The starting design is an 83-residue helical minibinder that lies against the strands and neighbouring loops of a NAC domain-containing protein from Nepetoideae.

Target sequence: MESQQELNLPFGYKFNPTSVELLEDYLIPKLKGEKLPSPYVMDLHVYDYEPPQLPFNVFKHARENESYFFTEDLRKNTVEESQIRTTPNGYWKVYKDDVPIHRGNEVIGFKTNLLFHDLHGNQTKFKMIEYRCRFPAITNTAKSYIVCRVKLMRG

Starting binder: MRRRRRRRRRRIAALIAKAVESSPNKNSRVYRAMKQFLRKLQTYDLPDEYMEERLKILARQLSREGDPDAYRAVKRALKALRQ

Helix 3 of the binder does much of the work. Its E49, Y50, E53 and R54 cover a patch formed by the target's S82, I84, T86 and Y91, while R60 reaches the target's T78. The binder's K40, on helix 2, and its loop residues Y44, L46 and P47 gather around the target's L119. All structures and effects here are computed by comparing predicted complexes, and none is measured. Each variant is judged against the template, the best design up to that point.

## Variant 1: position 49

E to F at position 49, on helix 3, appears beneficial to predicted binding. The glutamate lay against the target's I84 and Y91, with a hydrogen bond to Y91 and a salt bridge to K93. Phenylalanine gives up both polar links but keeps the packing, and a ring probably suits these hydrophobic neighbours better.

The binder also shifts. Its R29 gains the target's H45 and E72, and its Y50 bonds to the backbone of the target's T87, while K40 and L46 loosen their hold. This becomes the template.

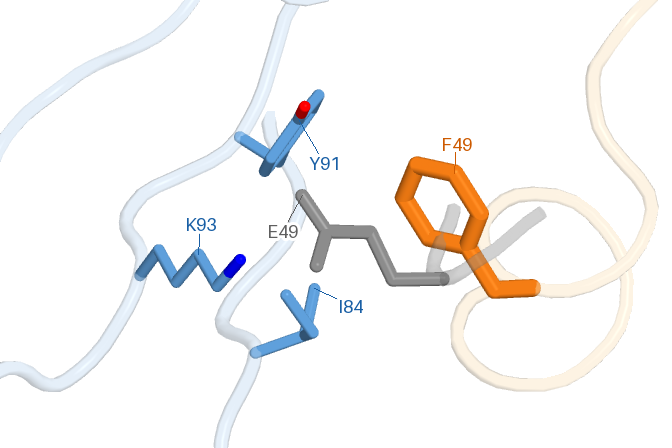
E to F at binder position 49 beside the target's I84, Y91 and K93, with the old side chain gray, the new one orange and target residues blue. Here and below, any dashes link polar atoms that lie close in one sampled model; the description keeps to bonds found in a majority of the models.

## Variant 2: position 47

With P to A at position 47, affinity is estimated to be lower than the template's. This loop proline only grazes the target's L119, yet the alanine variant has no reliable placement. Proline restricts the backbone, so it may matter more for shaping the approach to helix 3 than for contact.

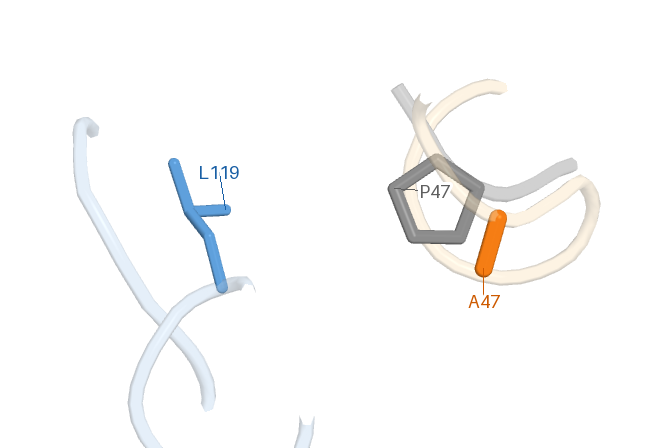
P to A at binder position 47, near the target's L119.

## Variant 3: positions 29 and 36

Following R to K at position 29 and Q to R at position 36, the modelled complex is much less stable. On helix 2, R29 rests on the target's H45 and pairs with its D48 and E72, while Q36 lies against the target's P88. The variant cannot be docked with confidence. Lysine may bridge the acids less well, or arginine may crowd the proline, but the two effects cannot be separated.

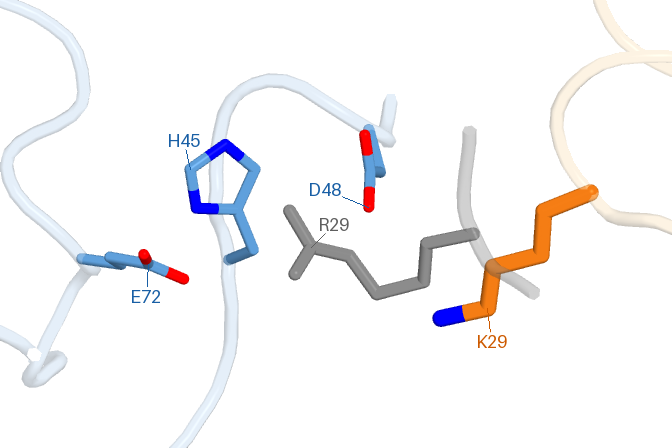
R to K at binder position 29, with the target's H45, D48 and E72.

## Variant 4: position 46

Once L to M at position 46 is introduced, the binder is predicted to hold the target more loosely. The loop leucine only brushes the target's L119, and the methionine variant finds no dependable pose. So faint a contact does not explain the loss.

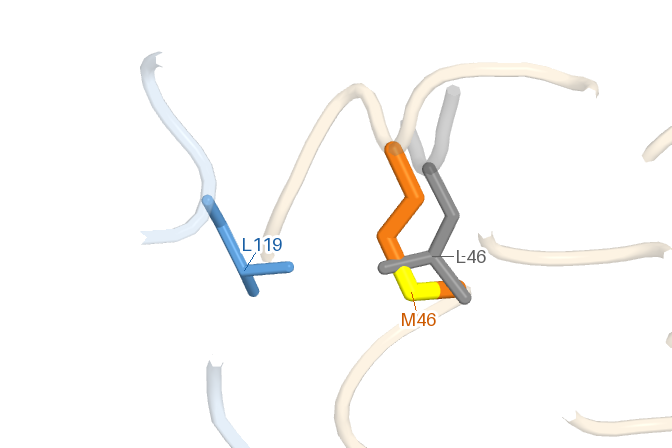
L to M at binder position 46, near the target's L119.

## Variant 5: position 49

The computed affinity for F to D at position 49 comes out far behind the template's. The ring that covered the target's I84 and Y91 is gone, and no convincing pose remains. A short, charged side chain is probably poor cover for this hydrophobic surface.

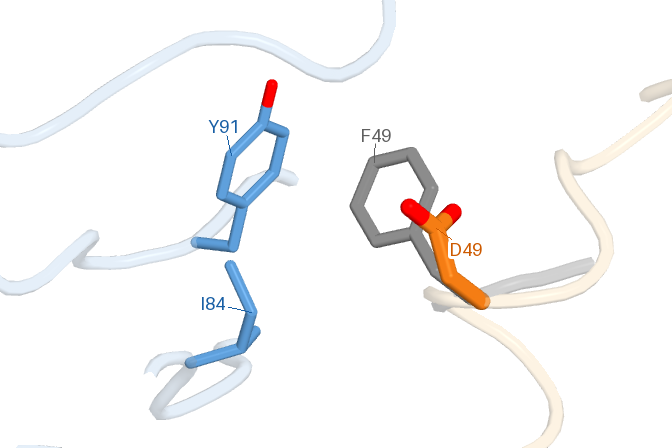
F to D at binder position 49, laid onto the template's pose beside the target's I84 and Y91.

## Variant 6: position 54

If R to L at position 54 is applied, binding is expected to drop sharply. This helix 3 arginine both packs against the target's T86 and hydrogen-bonds to it, and with leucine the binder's placement is uncertain. The site may need arginine's reach or its polar tip, neither of which leucine offers.

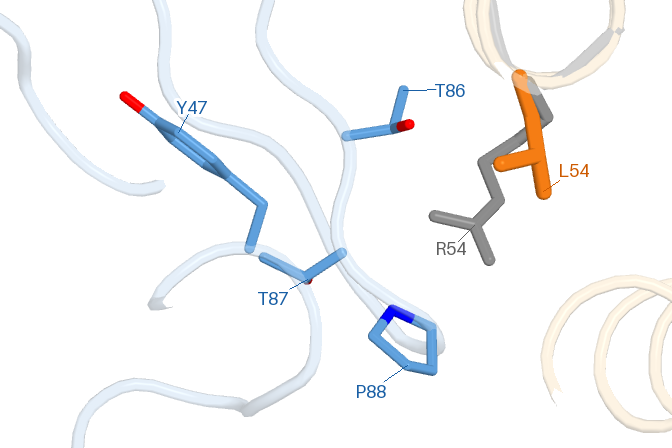
R to L at binder position 54, laid onto the template's pose by the target's Y47, T86, T87 and P88.

## Variant 7: position 29

R to Q at position 29 appears detrimental to modelled binding. Glutamine cannot replace the salt bridges to the target's D48 and E72, and no trustworthy pose emerges. Charge is a likely factor, though the earlier lysine, confounded by its partner substitution, leaves open whether any positive residue would do.

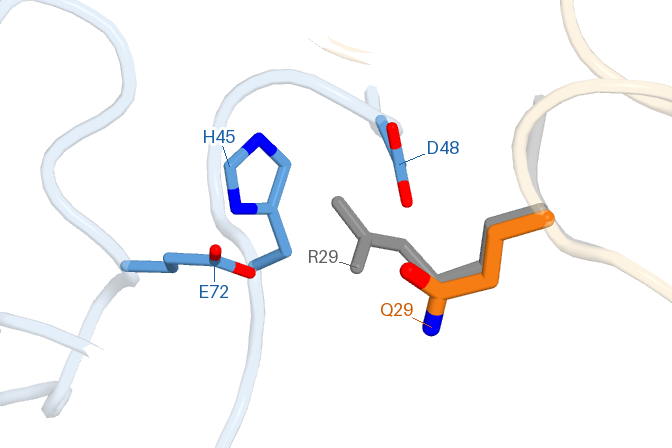
Position 29 of the binder changed from R to Q, laid onto the template's pose with the target's H45, D48 and E72.

## Variant 8: position 58

With L to I at position 58, affinity is estimated to be higher than the template's. Neither side chain makes lasting contact with the target, and the binder's R29 even loses its salt bridge to the target's E72. The contacts do not account for the gain, which might come from how helix 3 packs within the binder. I58 joins F49 in the template.

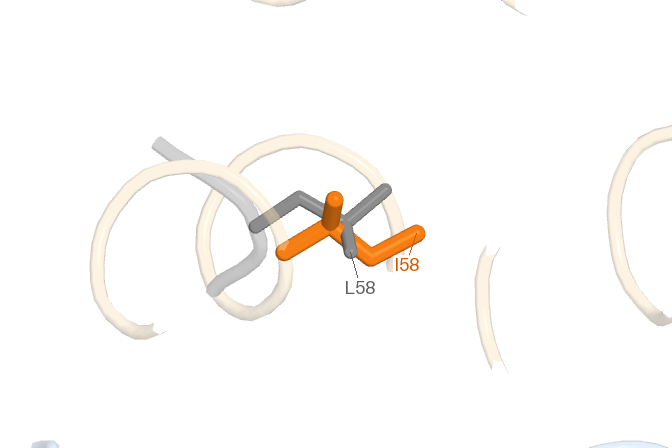
L to I at binder position 58, with no target residue close enough to draw.

## Variant 9: positions 46 and 57

Following L to K at position 46 and I to L at position 57, the predicted complex is far less stable. The binder adopts a different pose. Position 46 leaves the target's L119 to bond with the backbone of its D97 and D98, and position 57, on helix 3, trades the target's L74 for N77. The new contacts apparently do not make up for the old arrangement, and neither substitution can be blamed alone.

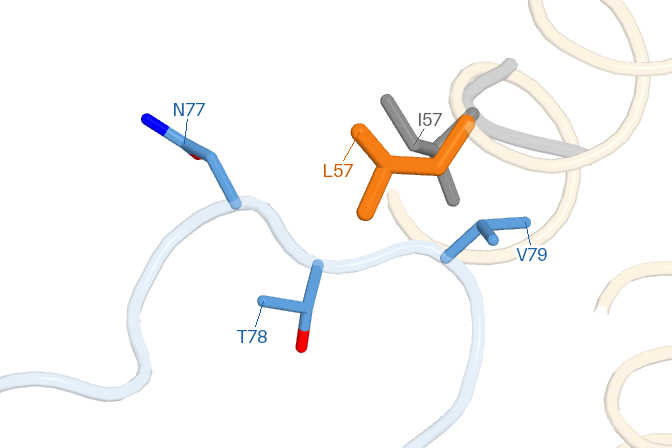
I to L at binder position 57, with the old binder laid onto the new pose near the target's N77, T78 and V79.

## Variant 10: position 47

Once P to A at position 47 is made in the current template, the binder is expected to bind far more loosely. As before, proline has only a glancing contact with the target's L119, and alanine leaves the pose unresolved. The repeat supports a role in loop shape.

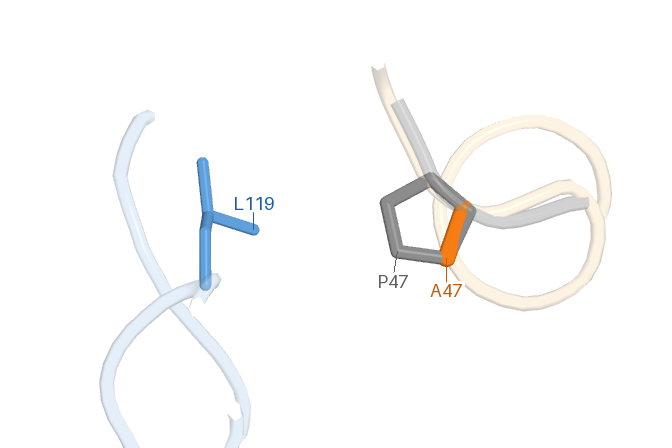
P to A at binder position 47, laid onto the template's pose next to the target's L119.

## Variant 11: position 60

For R to D at position 60, predicted affinity comes out well behind the template's. The arginine, further along helix 3, bonds to the backbone of the target's L74 and leans on its T78. Aspartate scarcely reaches L74, and the binder's I57 loses that leucine too. A new salt bridge from the binder's E53 to the target's R75 does not compensate, which suggests that keeping L74 covered matters more.

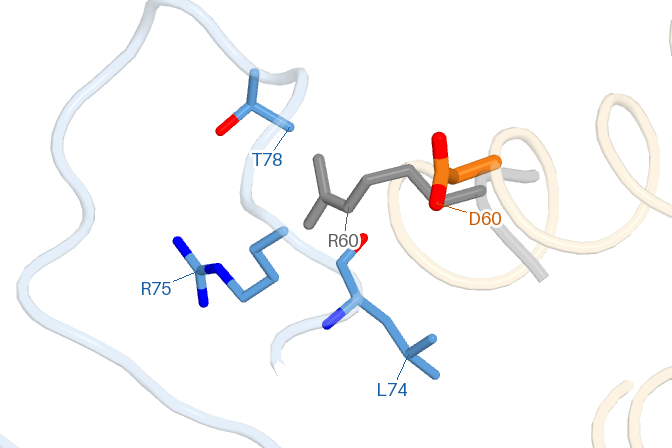
R to D at binder position 60, with the target's L74, R75 and T78.

## Variant 12: position 49

If F to D at position 49 is applied to the template carrying I58, modelled binding falls steeply. Again the ring on the target's I84 and Y91 is lost and the binder has no settled pose, so I58 does not rescue the aspartate.

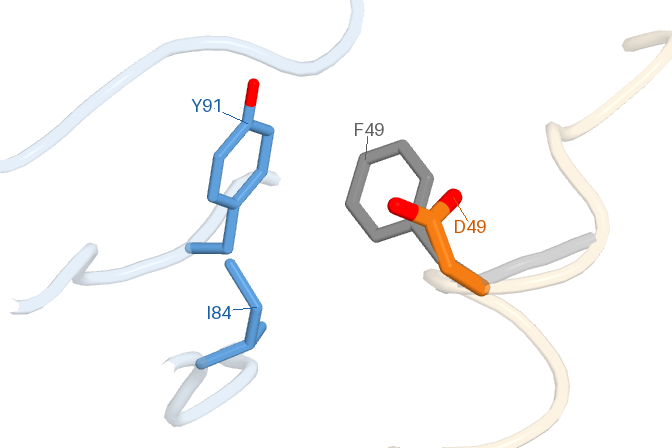
F to D at binder position 49, overlaid on the template's pose with the target's I84 and Y91.

## Variant 13: position 71

Y to K at position 71, on helix 4, appears unfavourable for predicted binding. Neither residue touches the target consistently, so the effect is presumably indirect. The binder's R29 gains packing on the target's D48, but its R54 slips off the target's T86 and its R60 comes near the like-charged R75 of the target.

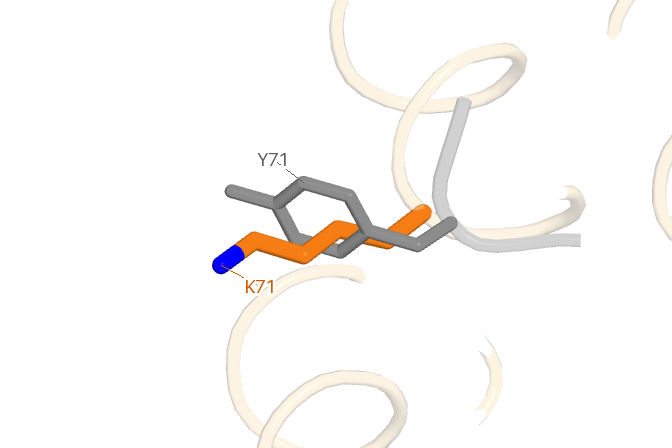
Y to K at binder position 71, with no target residue near enough to show.

## Variant 14: position 53

With E to N at position 53, affinity is estimated to fall below the template's. The helix 3 glutamate hydrogen-bonds to the target's S82 and packs on I84, whereas the shorter asparagine turns to T86. The binder's K40 and Y44 gain contacts, but its R29 loses the target's H45 and D48, and its Q36 loses P88. Glutamate's reach may help hold the whole binder in register.

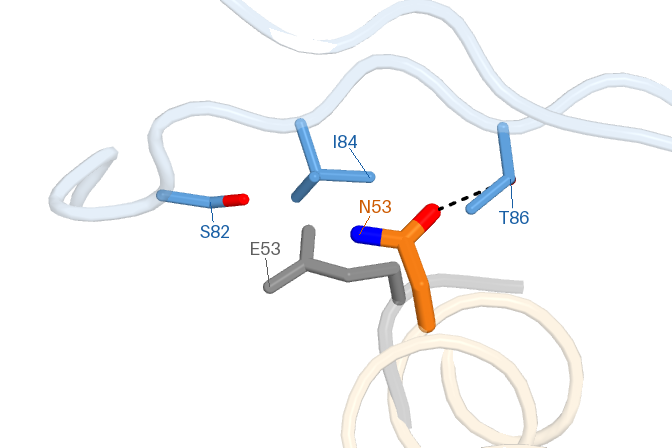
E to N at binder position 53, with the target's S82, I84 and T86.

## Variant 15: positions 36 and 44

Following Q to N at position 36 and Y to Q at position 44, the computed complex is more stable. The shorter amide at 36 touches the target's P88 more lightly, and the loop glutamine just reaches the target's L119, where tyrosine had no persistent contact. These small changes offer no clear explanation, and the credit cannot be divided. Both enter the template.

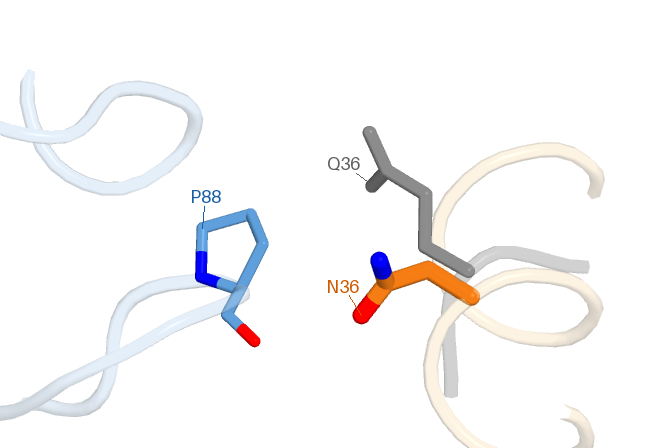
Q to N at binder position 36, beside the target's P88.

## Variant 16: position 60

Once R to V at position 60 is adopted, the binder is predicted to bind more tightly. Arginine lay across the target's L74 and T78, and valine keeps only L74. Set beside the aspartate result, this suggests that hydrophobic contact with that leucine counts for more than a positive charge.

Elsewhere, the binder's R82 gains a salt bridge to the target's E80, although the binder's E52 approaches the same acid. R54 loses its hydrogen bond to the target's T86, so that bond seems dispensable. V60 is carried forward.

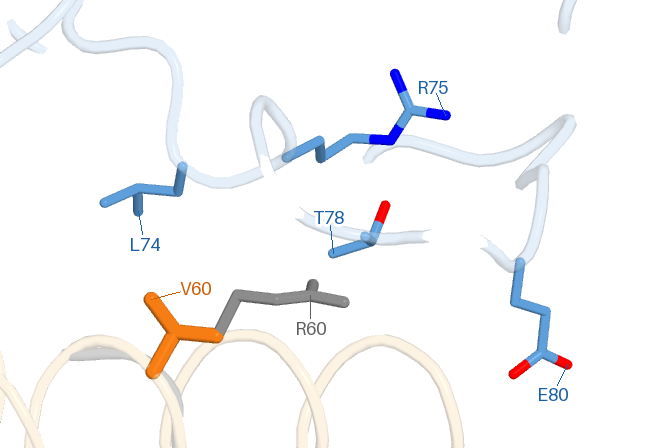
R to V at binder position 60, with the target's L74, R75, T78 and E80.

## Variant 17: position 49

The modelled affinity for F to D at position 49 comes out far behind that of the V60 template. This time there is a pose to inspect, in which aspartate still touches the target's I84 but loses Y91. The binder's R54 regains its hydrogen bond to the target's T86 without offsetting the loss, which points again to the value of covering Y91.

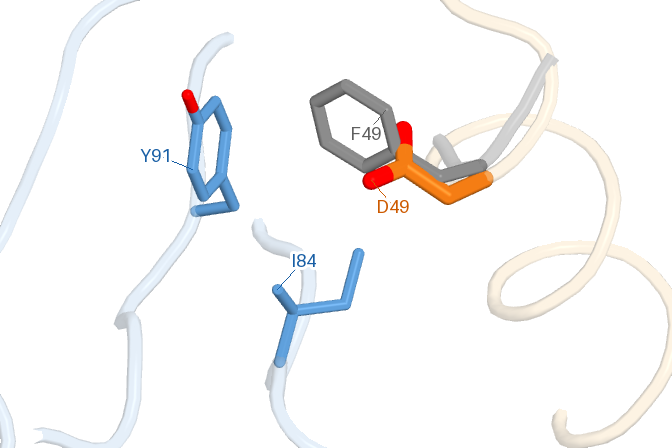
F to D at binder position 49, beside the target's I84 and Y91.

## What the target wants

The best design is variant 16, which carries N36, Q44, F49, I58 and V60. It is predicted to bind far better than the start, with a confidently modelled interface.

Final binder: MRRRRRRRRRRIAALIAKAVESSPNKNSRVYRAMKNFLRKLQTQDLPDFYMEERLKIIAVQLSREGDPDAYRAVKRALKALRQ

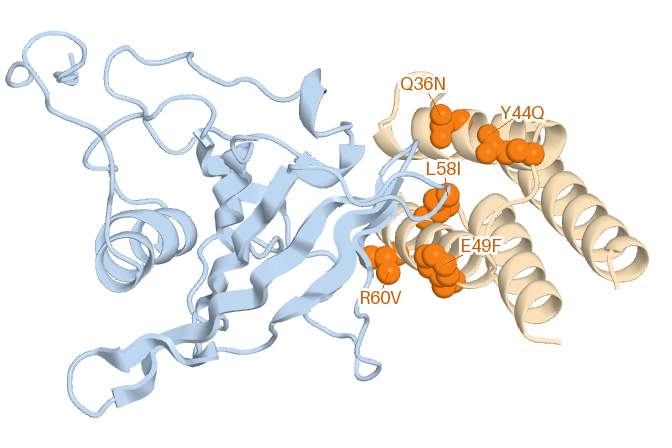
The final complex, with the target pale blue, the binder pale orange and side chains that differ from the start as orange spheres.

The predictions favor a binder anchored by helix 3. Position 49 does best with an aromatic ring on the target's I84 and Y91. Beside it, Y50 packs on the target's T86, Y91 and L119 and bonds to the backbone of T87 and P88, although it was never varied. Long polar side chains suit positions 53 and 54, with glutamate reaching the target's S82 and arginine lying on T86. The binder's I57, V60, Q61 and R64 surround the target's L74, where a small hydrophobic residue at 60 is favored.

Around this core, positive side chains meet the target's acids: R29 pairs with D48, R64 with E72, and K56 and R82 with E80. Of these, only R29 was tested. The binder's N36 and K40 hold the target's P88 and N89.

The predictions argue against aspartate at 49 or 60, asparagine at 53, leucine at 54 and glutamine at 29. They also favor keeping L46, P47 and Y71 and choosing isoleucine at 58, even though these binder residues make little or no contact with the target.